Scientist: How does a nanobody grip a surface where exposed hydrophobic side chains lie among charges of both signs? That is the problem at this site on a receptor-type protein kinase from Vespula.

The target sequence, possibly a single domain, is: MRCDFIEITKCRNLTSVRLRGCDWVTADFLLSLVRYNRNLRRLVLADCYQISDEAVESMFEFLTTLTDLSLEKTAITDKSLLAMIEHGVTAIEYLDLRYCHGITDYGLMLLRPLRSMKKLWILGCRSITERGLASFRERTDIDLPQRPICAIRPLSLQV

The starting nanobody is: DVQLVESGGGLVQPGGSLRLSCAYSGSNFFVLRVDWYRQAPGKERELVAGIFIARKKRADSTNYADSVKGRFTISRDSAKNTVYLQMNSLKPEDTAVYYCNAEVLRERDVDDYWGQGTQVTVSS

Computed backbone of the complex, before any changes:
Amino acid sequence: MRCDFIEITKCRNLTSVRLRGCDWVTADFLLSLVRYNRNLRRLVLADCYQISDEAVESMFEFLTTLTDLSLEKTAITDKSLLAMIEHGVTAIEYLDLRYCHGITDYGLMLLRPLRSMKKLWILGCRSITERGLASFRERTDIDLPQRPICAIRPLSLQV
Amino acid sequence: DVQLVESGGGLVQPGGSLRLSCAYSGSNFFVLRVDWYRQAPGKERELVAGIFIARKKRADSTNYADSVKGRFTISRDSAKNTVYLQMNSLKPEDTAVYYCNAEVLRERDVDDYWGQGTQVTVSS
């Protein structure tokens, strides 16, 4: 499916944006989008192969109001999670990191200070070990659903 | 290593005030979050208040348990590496040992540290 792209960056005051499998989504596009829509609460960037740590770090410079974020199947690493912490993305409630192979046990532990987080999807994060997952579960109340077929709650409500 | 020292506990009459301090010290770490917990005899330890410390010059983010909202205020003095819990309008139900917990970032590790606790007793 082809995603609509250019006209979105001309919009202001968007609260929800969904971009799944959009090969044309670049770091520059993302930066333009978030600079002009600083009140975004819900953002899906799933399977956008050009999105990496640099794009995500730049995004968080302007956008700390997110409650729902999907980075499923992107090339991010623990560096993106560190950026989330350093910029204080403290409203996050739902975080989808499925099939992000650069996320490790360290990255998982970086999320503990974010007390707003309710659900975290990590299916397919090959670099998270059973030991790391067990340690994380002992130190948090975050729900770790294994089969989020119903998608992230807020994103499905926007459709 | 990281060391946490709580102070400011004591005996106070109902309606009184206390200010608890959690001073943290050591090297090669950054404090991401400080929480105050309390534990009354025979009860589970519970979160009282927390403060998230943003590194990128954003305002700190605070949170409170419903039972203390409006009476307790958490704050910090970055120059002194100290987090405070100002407790006003104290009630007998606030009697507990109060603990601070600091979640810290190191180069390749995120871990948390606990103080030894300070007793707060609210009694007429």
């Amino acid at each position: 499916m082809r995603c609509d792209f250019i006209e979105i960056t001309k919009c202001r005051n968007l609260t929800s944006v969904r971009l799944r499998g959009c090969d044309w989504v670049t770091a520059d596009f993302l930066l333009s989008l978030v600079r002009y829509n600083r009140n975004l609460r819900r953002l899906v960037l799933a399977d956008c192969y050009q999105i990496s740590d640099e794009a995500v770090e730049s995004m968080f410079e302007f956008l700390t109001t997110l409650t729902d974020l999907s980075l499923e199947k992107t090339a991010i690493t623990d560096k993106s999670l560190l950026a989330m912490i350093e910029h204080g993305v403290t409203a996050i409630e739902y975080l989808d990191l499925r099939y992000c192979h650069g996320i490790t046990d360290y990255g998982l532990m970086l999320l503990r200070p974010l007390r707003s987080m309710k659900k975290l999807w990590i299916l397919g994060c090959r670099s998270i070990t059973e030991r790391g997952l067990a340690s994380f579960r002992e130190r948090t109340d975050i729900d770790l659903p294994q089969r989020p077929i119903c998608a992230i709650r807020p994103l499905s409500l926007q459709v | 290593d990281v060391q946490l020292v709580e102070s400011g506990g004591g005996l106070v009459q109902p309606g009184g005030s206390l200010r608890l301090s959690c001073a943290y010290s050591g090297s090669n770490f950054f404090v991401l979050r400080v929480d105050w917990y309390r534990q009354a005899p025979g009860k589970e330890r519970e979160l009282v208040a927390g403060i998230f410390i943003a590194r990128k010059k954003r305002a700190d983010s605070t949170n409170y348990a419903d039972s203390v909202k409006g009476r307790f205020t958490i704050s910090r003095d970055s120059a002194k590496n100290t987090v405070y819990l100002q407790m006003n309008s104290l009630k007998p139900e606030d009697t507990a040992v109060y603990y601070c917990n600091a979640e810290v970032l190191r180069e390749r590790d995120v871990d948390d540290y606990w103080g030894q606790g300070t007793q707060v007793t609210v009694s007429s």

Colleague: It has to cover the greasy patches while finding partners for the charges. All structures and outcomes here are predictions, with no measured affinities behind them. Numbering is sequential along each chain, and the template is the best design so far.

Scientist: I'm tempted to drop L32F/V110P. Would that mean missing a better binder?

Colleague: No, predicted binding declines sharply. The binder's L32 in CDR1 rests on target I85 and P113, and V110 in CDR3 on target Y106, M109 and L110. Extra bulk or a proline-stiffened loop may spoil that fit, but no reliable pose emerges to show which.

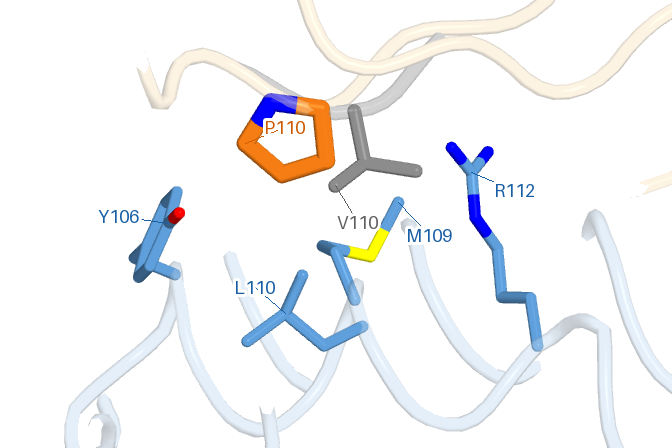
V110P near target Y106, M109, L110 and R112, with the old side chain gray, the new one orange and target residues blue. These views use one predicted model apiece and draw its polar contacts as dashes; some don't hold up in repeat predictions, and the text doesn't count them.

Scientist: Is D35S/R55Y harmful or helpful?

Colleague: Very harmful, the prediction suggests, and the pose is uncertain. Binder D35 in CDR1 forms a salt bridge with target R115, and R55 in CDR2 with target E86. Neutral replacements can supply neither.

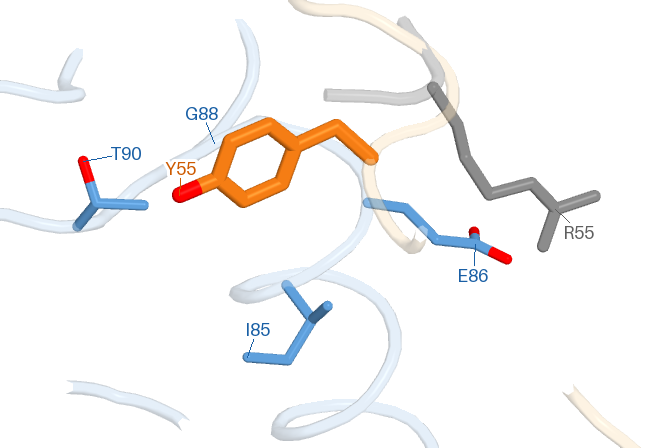
R55Y beside target I85, E86, G88 and T90.

Scientist: Could F52V/A54L/E107D/V110G give a tighter hold?

Colleague: No, a far looser one is predicted, with no settled pose. Binder F52 in CDR2 covers target I85, G88, T90, P113 and L114, while A54 and E107 hardly engage. Shrinking both F52 and V110 plausibly sacrifices hydrophobic packing.

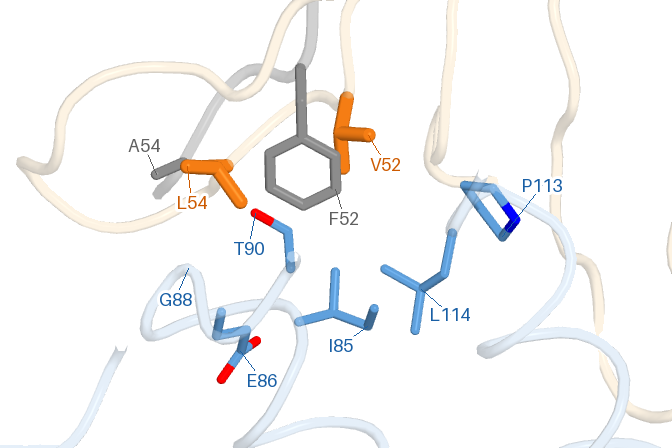
F52V and A54L near target I85, E86, P113 and L114.

Scientist: Does D35S/L105F improve or worsen binding?

Colleague: It greatly worsens predicted binding. The charge facing target R115 goes again, and binder L105, which lies against target Y106, grows bulkier. Without a trustworthy pose, I can't divide the blame.

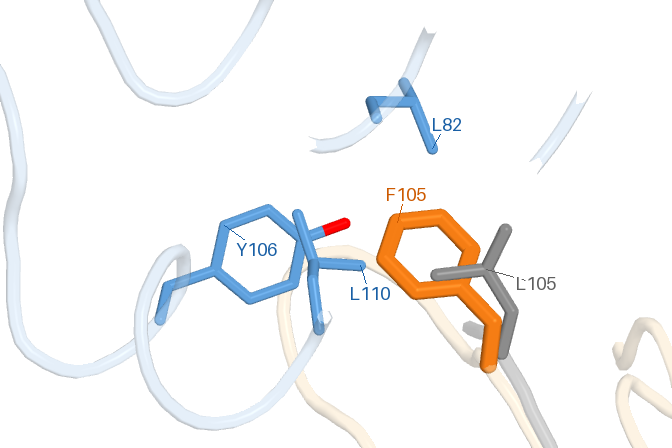
L105F, overlaid on the earlier pose, with target L82, Y106 and L110.

Scientist: Does D35E/F52L/R55L/L105E retain, exceed or fall short of the template's binding?

Colleague: It falls far short in the prediction and finds no convincing pose. Binder position 35 stays acidic but lengthens, 52 loses its ring, 55 loses its charge, and 105 brings an acid toward target Y106. Any could contribute.

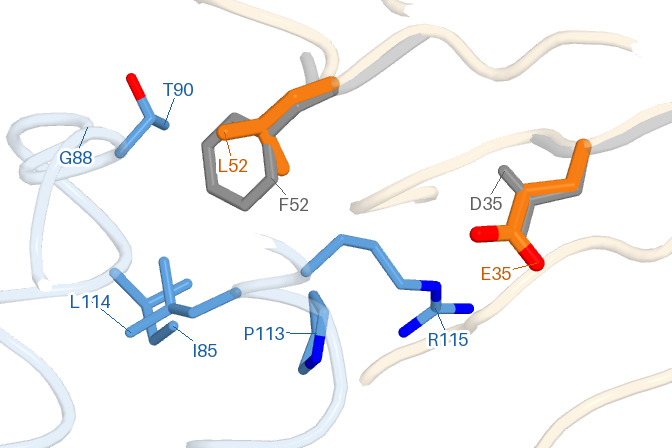
F52L and D35E, overlaid on the earlier pose, with target I85, P113, L114 and R115.

Scientist: Would dropping F52I mean missing a better binder?

Colleague: No, expected binding falls steeply, and the pose becomes unreliable. This lone substitution suggests hydrophobicity is not enough. A branched chain probably cannot span target I85, P113 and L114 as the flat ring does.

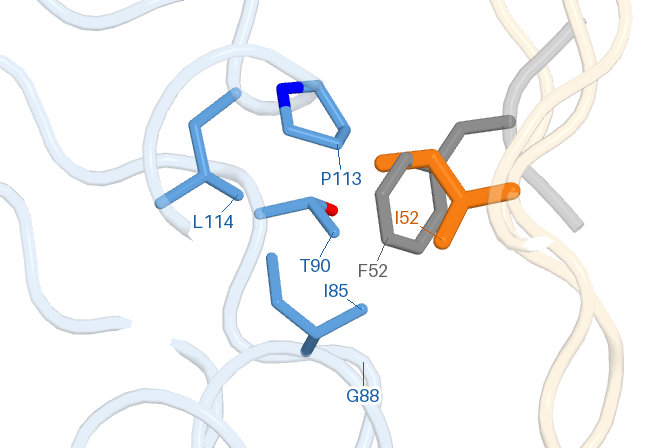
F52I among target I85, G88, T90, P113 and L114.

Scientist: Is R55E harmful or helpful?

Colleague: Severely harmful, as modelled, leaving no credible pose. It replaces the binder's salt bridge partner for target E86 with another acid, presumably turning attraction into repulsion.

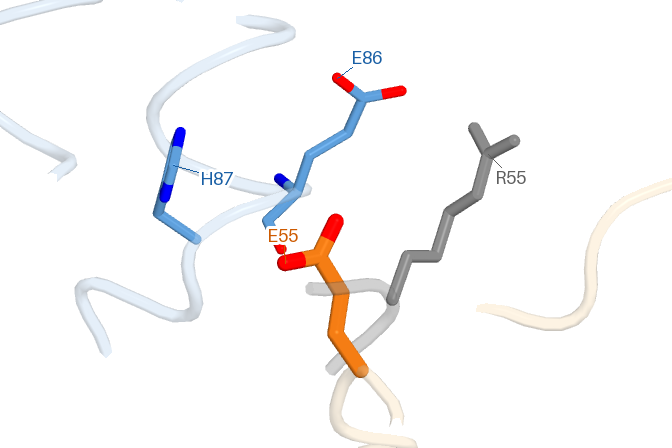
R55E, overlaid on the earlier pose, with target E86 and H87.

Scientist: Could R58F/L105V tighten the hold?

Colleague: No, the computed hold is looser. Binder R58 in CDR2 hydrogen-bonds to target H87 and the backbone of F60, E61 and H87. Phenylalanine cannot, and valine offers target Y106 less surface, but the doubtful pose leaves the cause open.

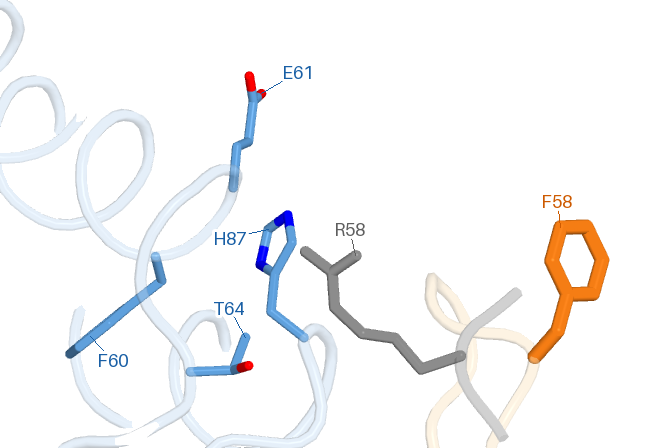
R58F near target F60, E61, T64 and H87.

Scientist: Can you tell me whether A54I/E103D improves or worsens binding?

Colleague: It improves predicted binding and becomes the template. Binder I54 packs against target H87 and G88, where alanine made no lasting contact. In CDR3, the shorter D103 keeps the salt bridges to target R112 and R115. Binder S61 gains a hydrogen bond to target T90, while F52 leaves G88. The new packing may help, though neither substitution is isolated.

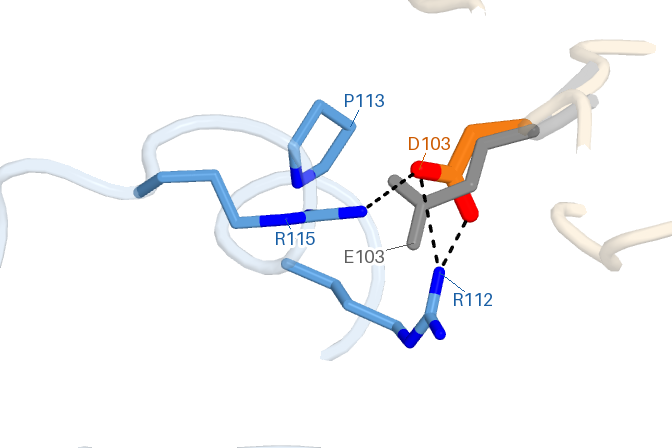
E103D beside target R112, P113 and R115.

Scientist: How does L105I/V110K measure up to this template?

Colleague: It is predicted to fall well short, with no dependable pose. Lysine puts a charge where the binder's valine meets target Y106, M109 and L110, which is probably costly, although isoleucine's different branching could also matter.

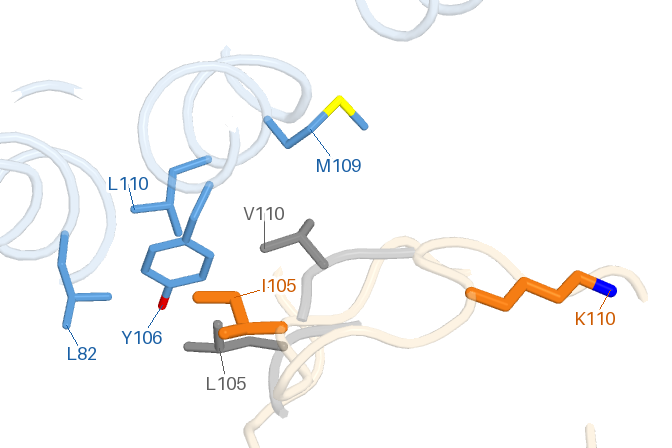
V110K and L105I, overlaid on the earlier pose, with target L82, Y106, M109 and L110.

Scientist: I'm inclined to drop I54Y/D109E/V110F/D112Y. Would I miss a better binder?

Colleague: No, modelled binding drops a long way, and the pose is unresolved. Rings may crowd the packing sites of binder I54 and V110, and tyrosine cannot replace binder D112's salt bridge to target R139. Binder D109 only grazes target Y106.

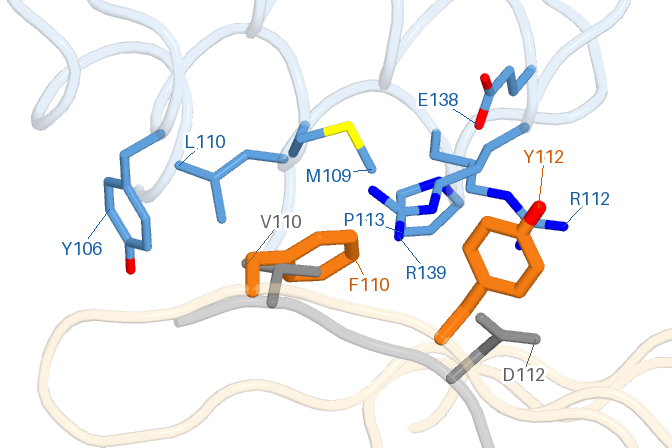
V110F and D112Y near target Y106, M109, R112 and R139.

Scientist: Is R33Y harmful or helpful?

Colleague: Very harmful, according to the prediction. Binder R33 in CDR1 packs on target P113 and R115 despite sharing the latter's charge. Tyrosine keeps that packing and adds a hydrogen bond to R115. However, binder L32, I54 and R58 lose contacts with target I85, H87 and F60, respectively, so the local gain may unsettle the wider fit.

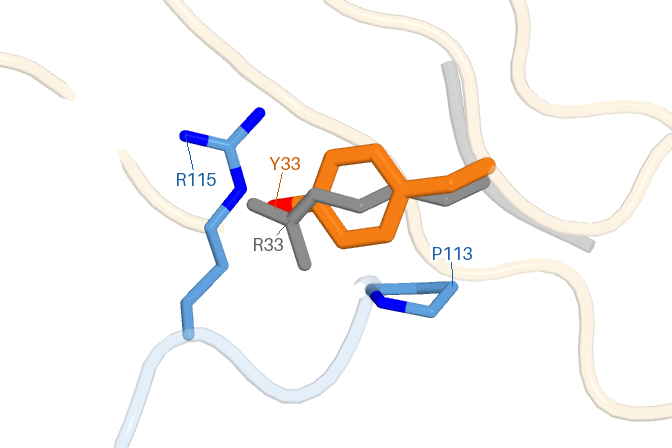
R33Y beside target P113 and R115.

Scientist: Could R58M give a tighter hold?

Colleague: Yes, a tighter one is predicted, making this the template. Methionine has no steady contact, giving up arginine's bonds to target F60, E61 and H87 and its packing on T64. Binder R33 regains a hydrogen bond to target P113's backbone, while S61 loses its bond to T90. These contacts don't readily explain the gain.

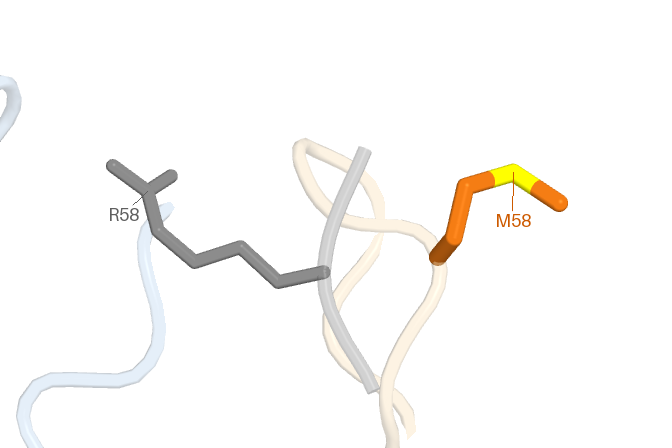
R58M, with the old binder overlaid on the new pose and no target residue close enough to draw.

Scientist: Does K57R/D103I/L105D/R108E improve or worsen binding?

Colleague: It improves computed binding, and all four substitutions enter the template. Where lysine barely reached, binder R57 hydrogen-bonds to the backbone of target F60 and H87 and packs on T64. Binder I103 keeps contact with target P113 but forfeits both salt bridges. Binder D105 adds a hydrogen bond to target Y106, and E108 keeps packing there. Elsewhere, binder R55 gains a backbone bond to target E86, while L32 leaves I85 and D112 loses its R139 bridge. The new hydrogen bonds may outweigh the losses, but no single substitution can take the credit.

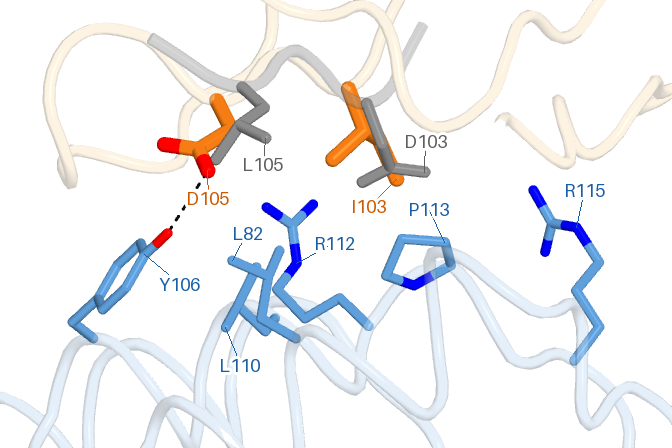
D103I and L105D near target Y106, R112, P113 and R115.

Scientist: Does I54L retain, exceed or fall short of that binding?

Colleague: It falls short in the prediction. Leucine keeps target G88 but loses H87, and neighboring binder R55 loses its backbone bond to target E86. Isoleucine's branch near the backbone seems to fit better.

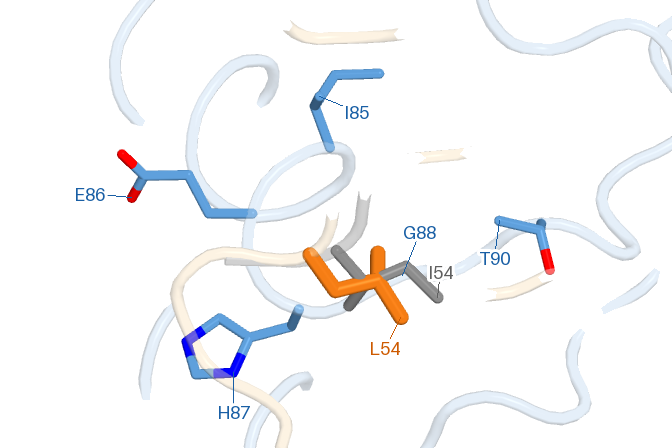
I54L near target E86, H87 and G88.

Scientist: Would discarding I54H/K56Y/E108Y/D112Q cost me a better binder?

Colleague: No, predicted binding is far weaker. The binder abandons those residues' contacts with target H87, G88, E86, Y106 and R112 for a different pose. Its H54 now meets target D4, Y108 meets N13, T15 and S16, Q112 meets L19 and R20, and Y56 has no steady partner. Together, the substitutions apparently undermine the original fit.

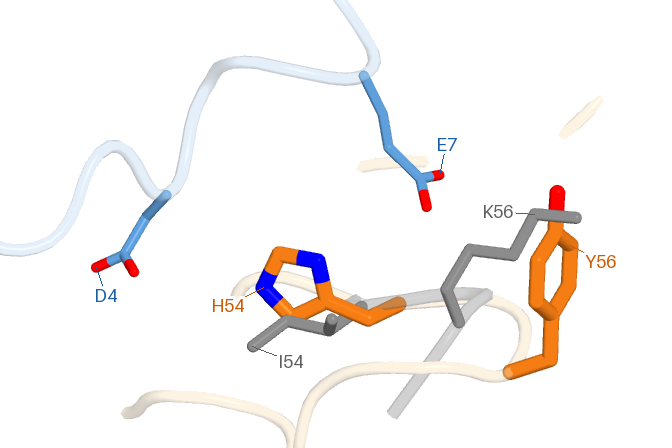
I54H and K56Y, with the old binder overlaid on the new pose, near target D4 and E7.

Scientist: Is R55L/D109E harmful or helpful?

Colleague: Harmful, going by the prediction. Binder L55 loses the salt bridge and backbone bond to target E86, and E109 loses a marginal touch on Y106. Binder K56 picks up an E86 bridge, but it and I54 slip off target H87. That compensation seems incomplete.

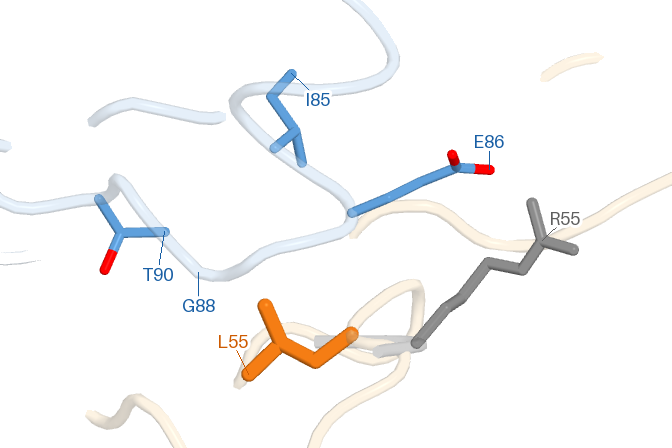
R55L near target I85, E86, G88 and T90.

Scientist: Could D35Q/K56N tighten the hold?

Colleague: No, the expected hold is much looser, with no clear pose. Glutamine removes the binder's charge opposite target R115, and asparagine shortens the side chain lying along target E86 and H87. Either could be responsible.

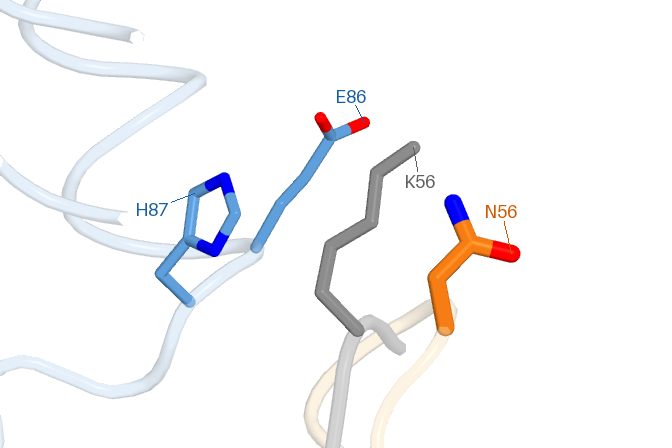
K56N, overlaid on the earlier pose, with target E86 and H87.

Scientist: Which design is best overall?

Colleague: The one carrying A54I/K57R/R58M/E103I/L105D/R108E relative to the start. It has a confidently modelled interface and is predicted to bind far better.

Its sequence is: DVQLVESGGGLVQPGGSLRLSCAYSGSNFFVLRVDWYRQAPGKERELVAGIFIIRKRMADSTNYADSVKGRFTISRDSAKNTVYLQMNSLKPEDTAVYYCNAIVDREEDVDDYWGQGTQVTVSS

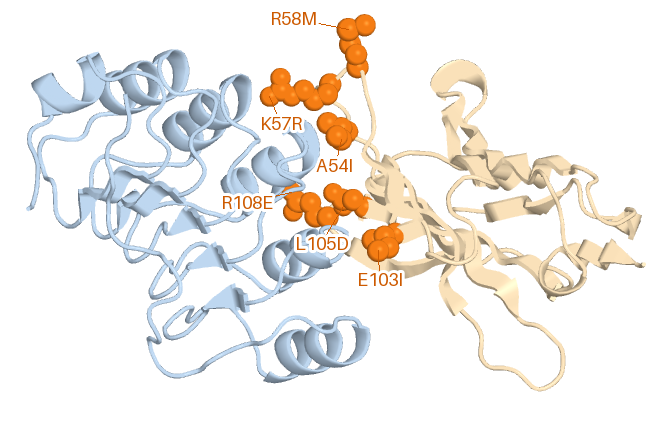
The final complex, with the target pale blue, the binder pale orange and side chains that differ from the start as orange spheres.

Scientist: So what does this target want from a binder?

Colleague: The predictions favor phenylalanine at binder 52 over target I85, P113 and L114, isoleucine at 54 against H87 and G88, and arginine at 55 facing E86. Arginine beats tyrosine at 33, and methionine beats arginine at 58.

Combined substitutions give weaker support for other binder positions: aspartate at 35 opposite target R115, lysine at 56 along E86 and H87, and arginine at 57 bonding to the target backbone. In CDR3 they favor aspartate at 105 beside target Y106, compact valine at 110 on the hydrophobic patch, and acids at 111 and 112 near target R139 and R112. The salt bridges from 103 appear dispensable in that setting.

The predictions argue against losing the ring at 52, putting an acid opposite target E86, and assuming that one added hydrogen bond makes a better binder.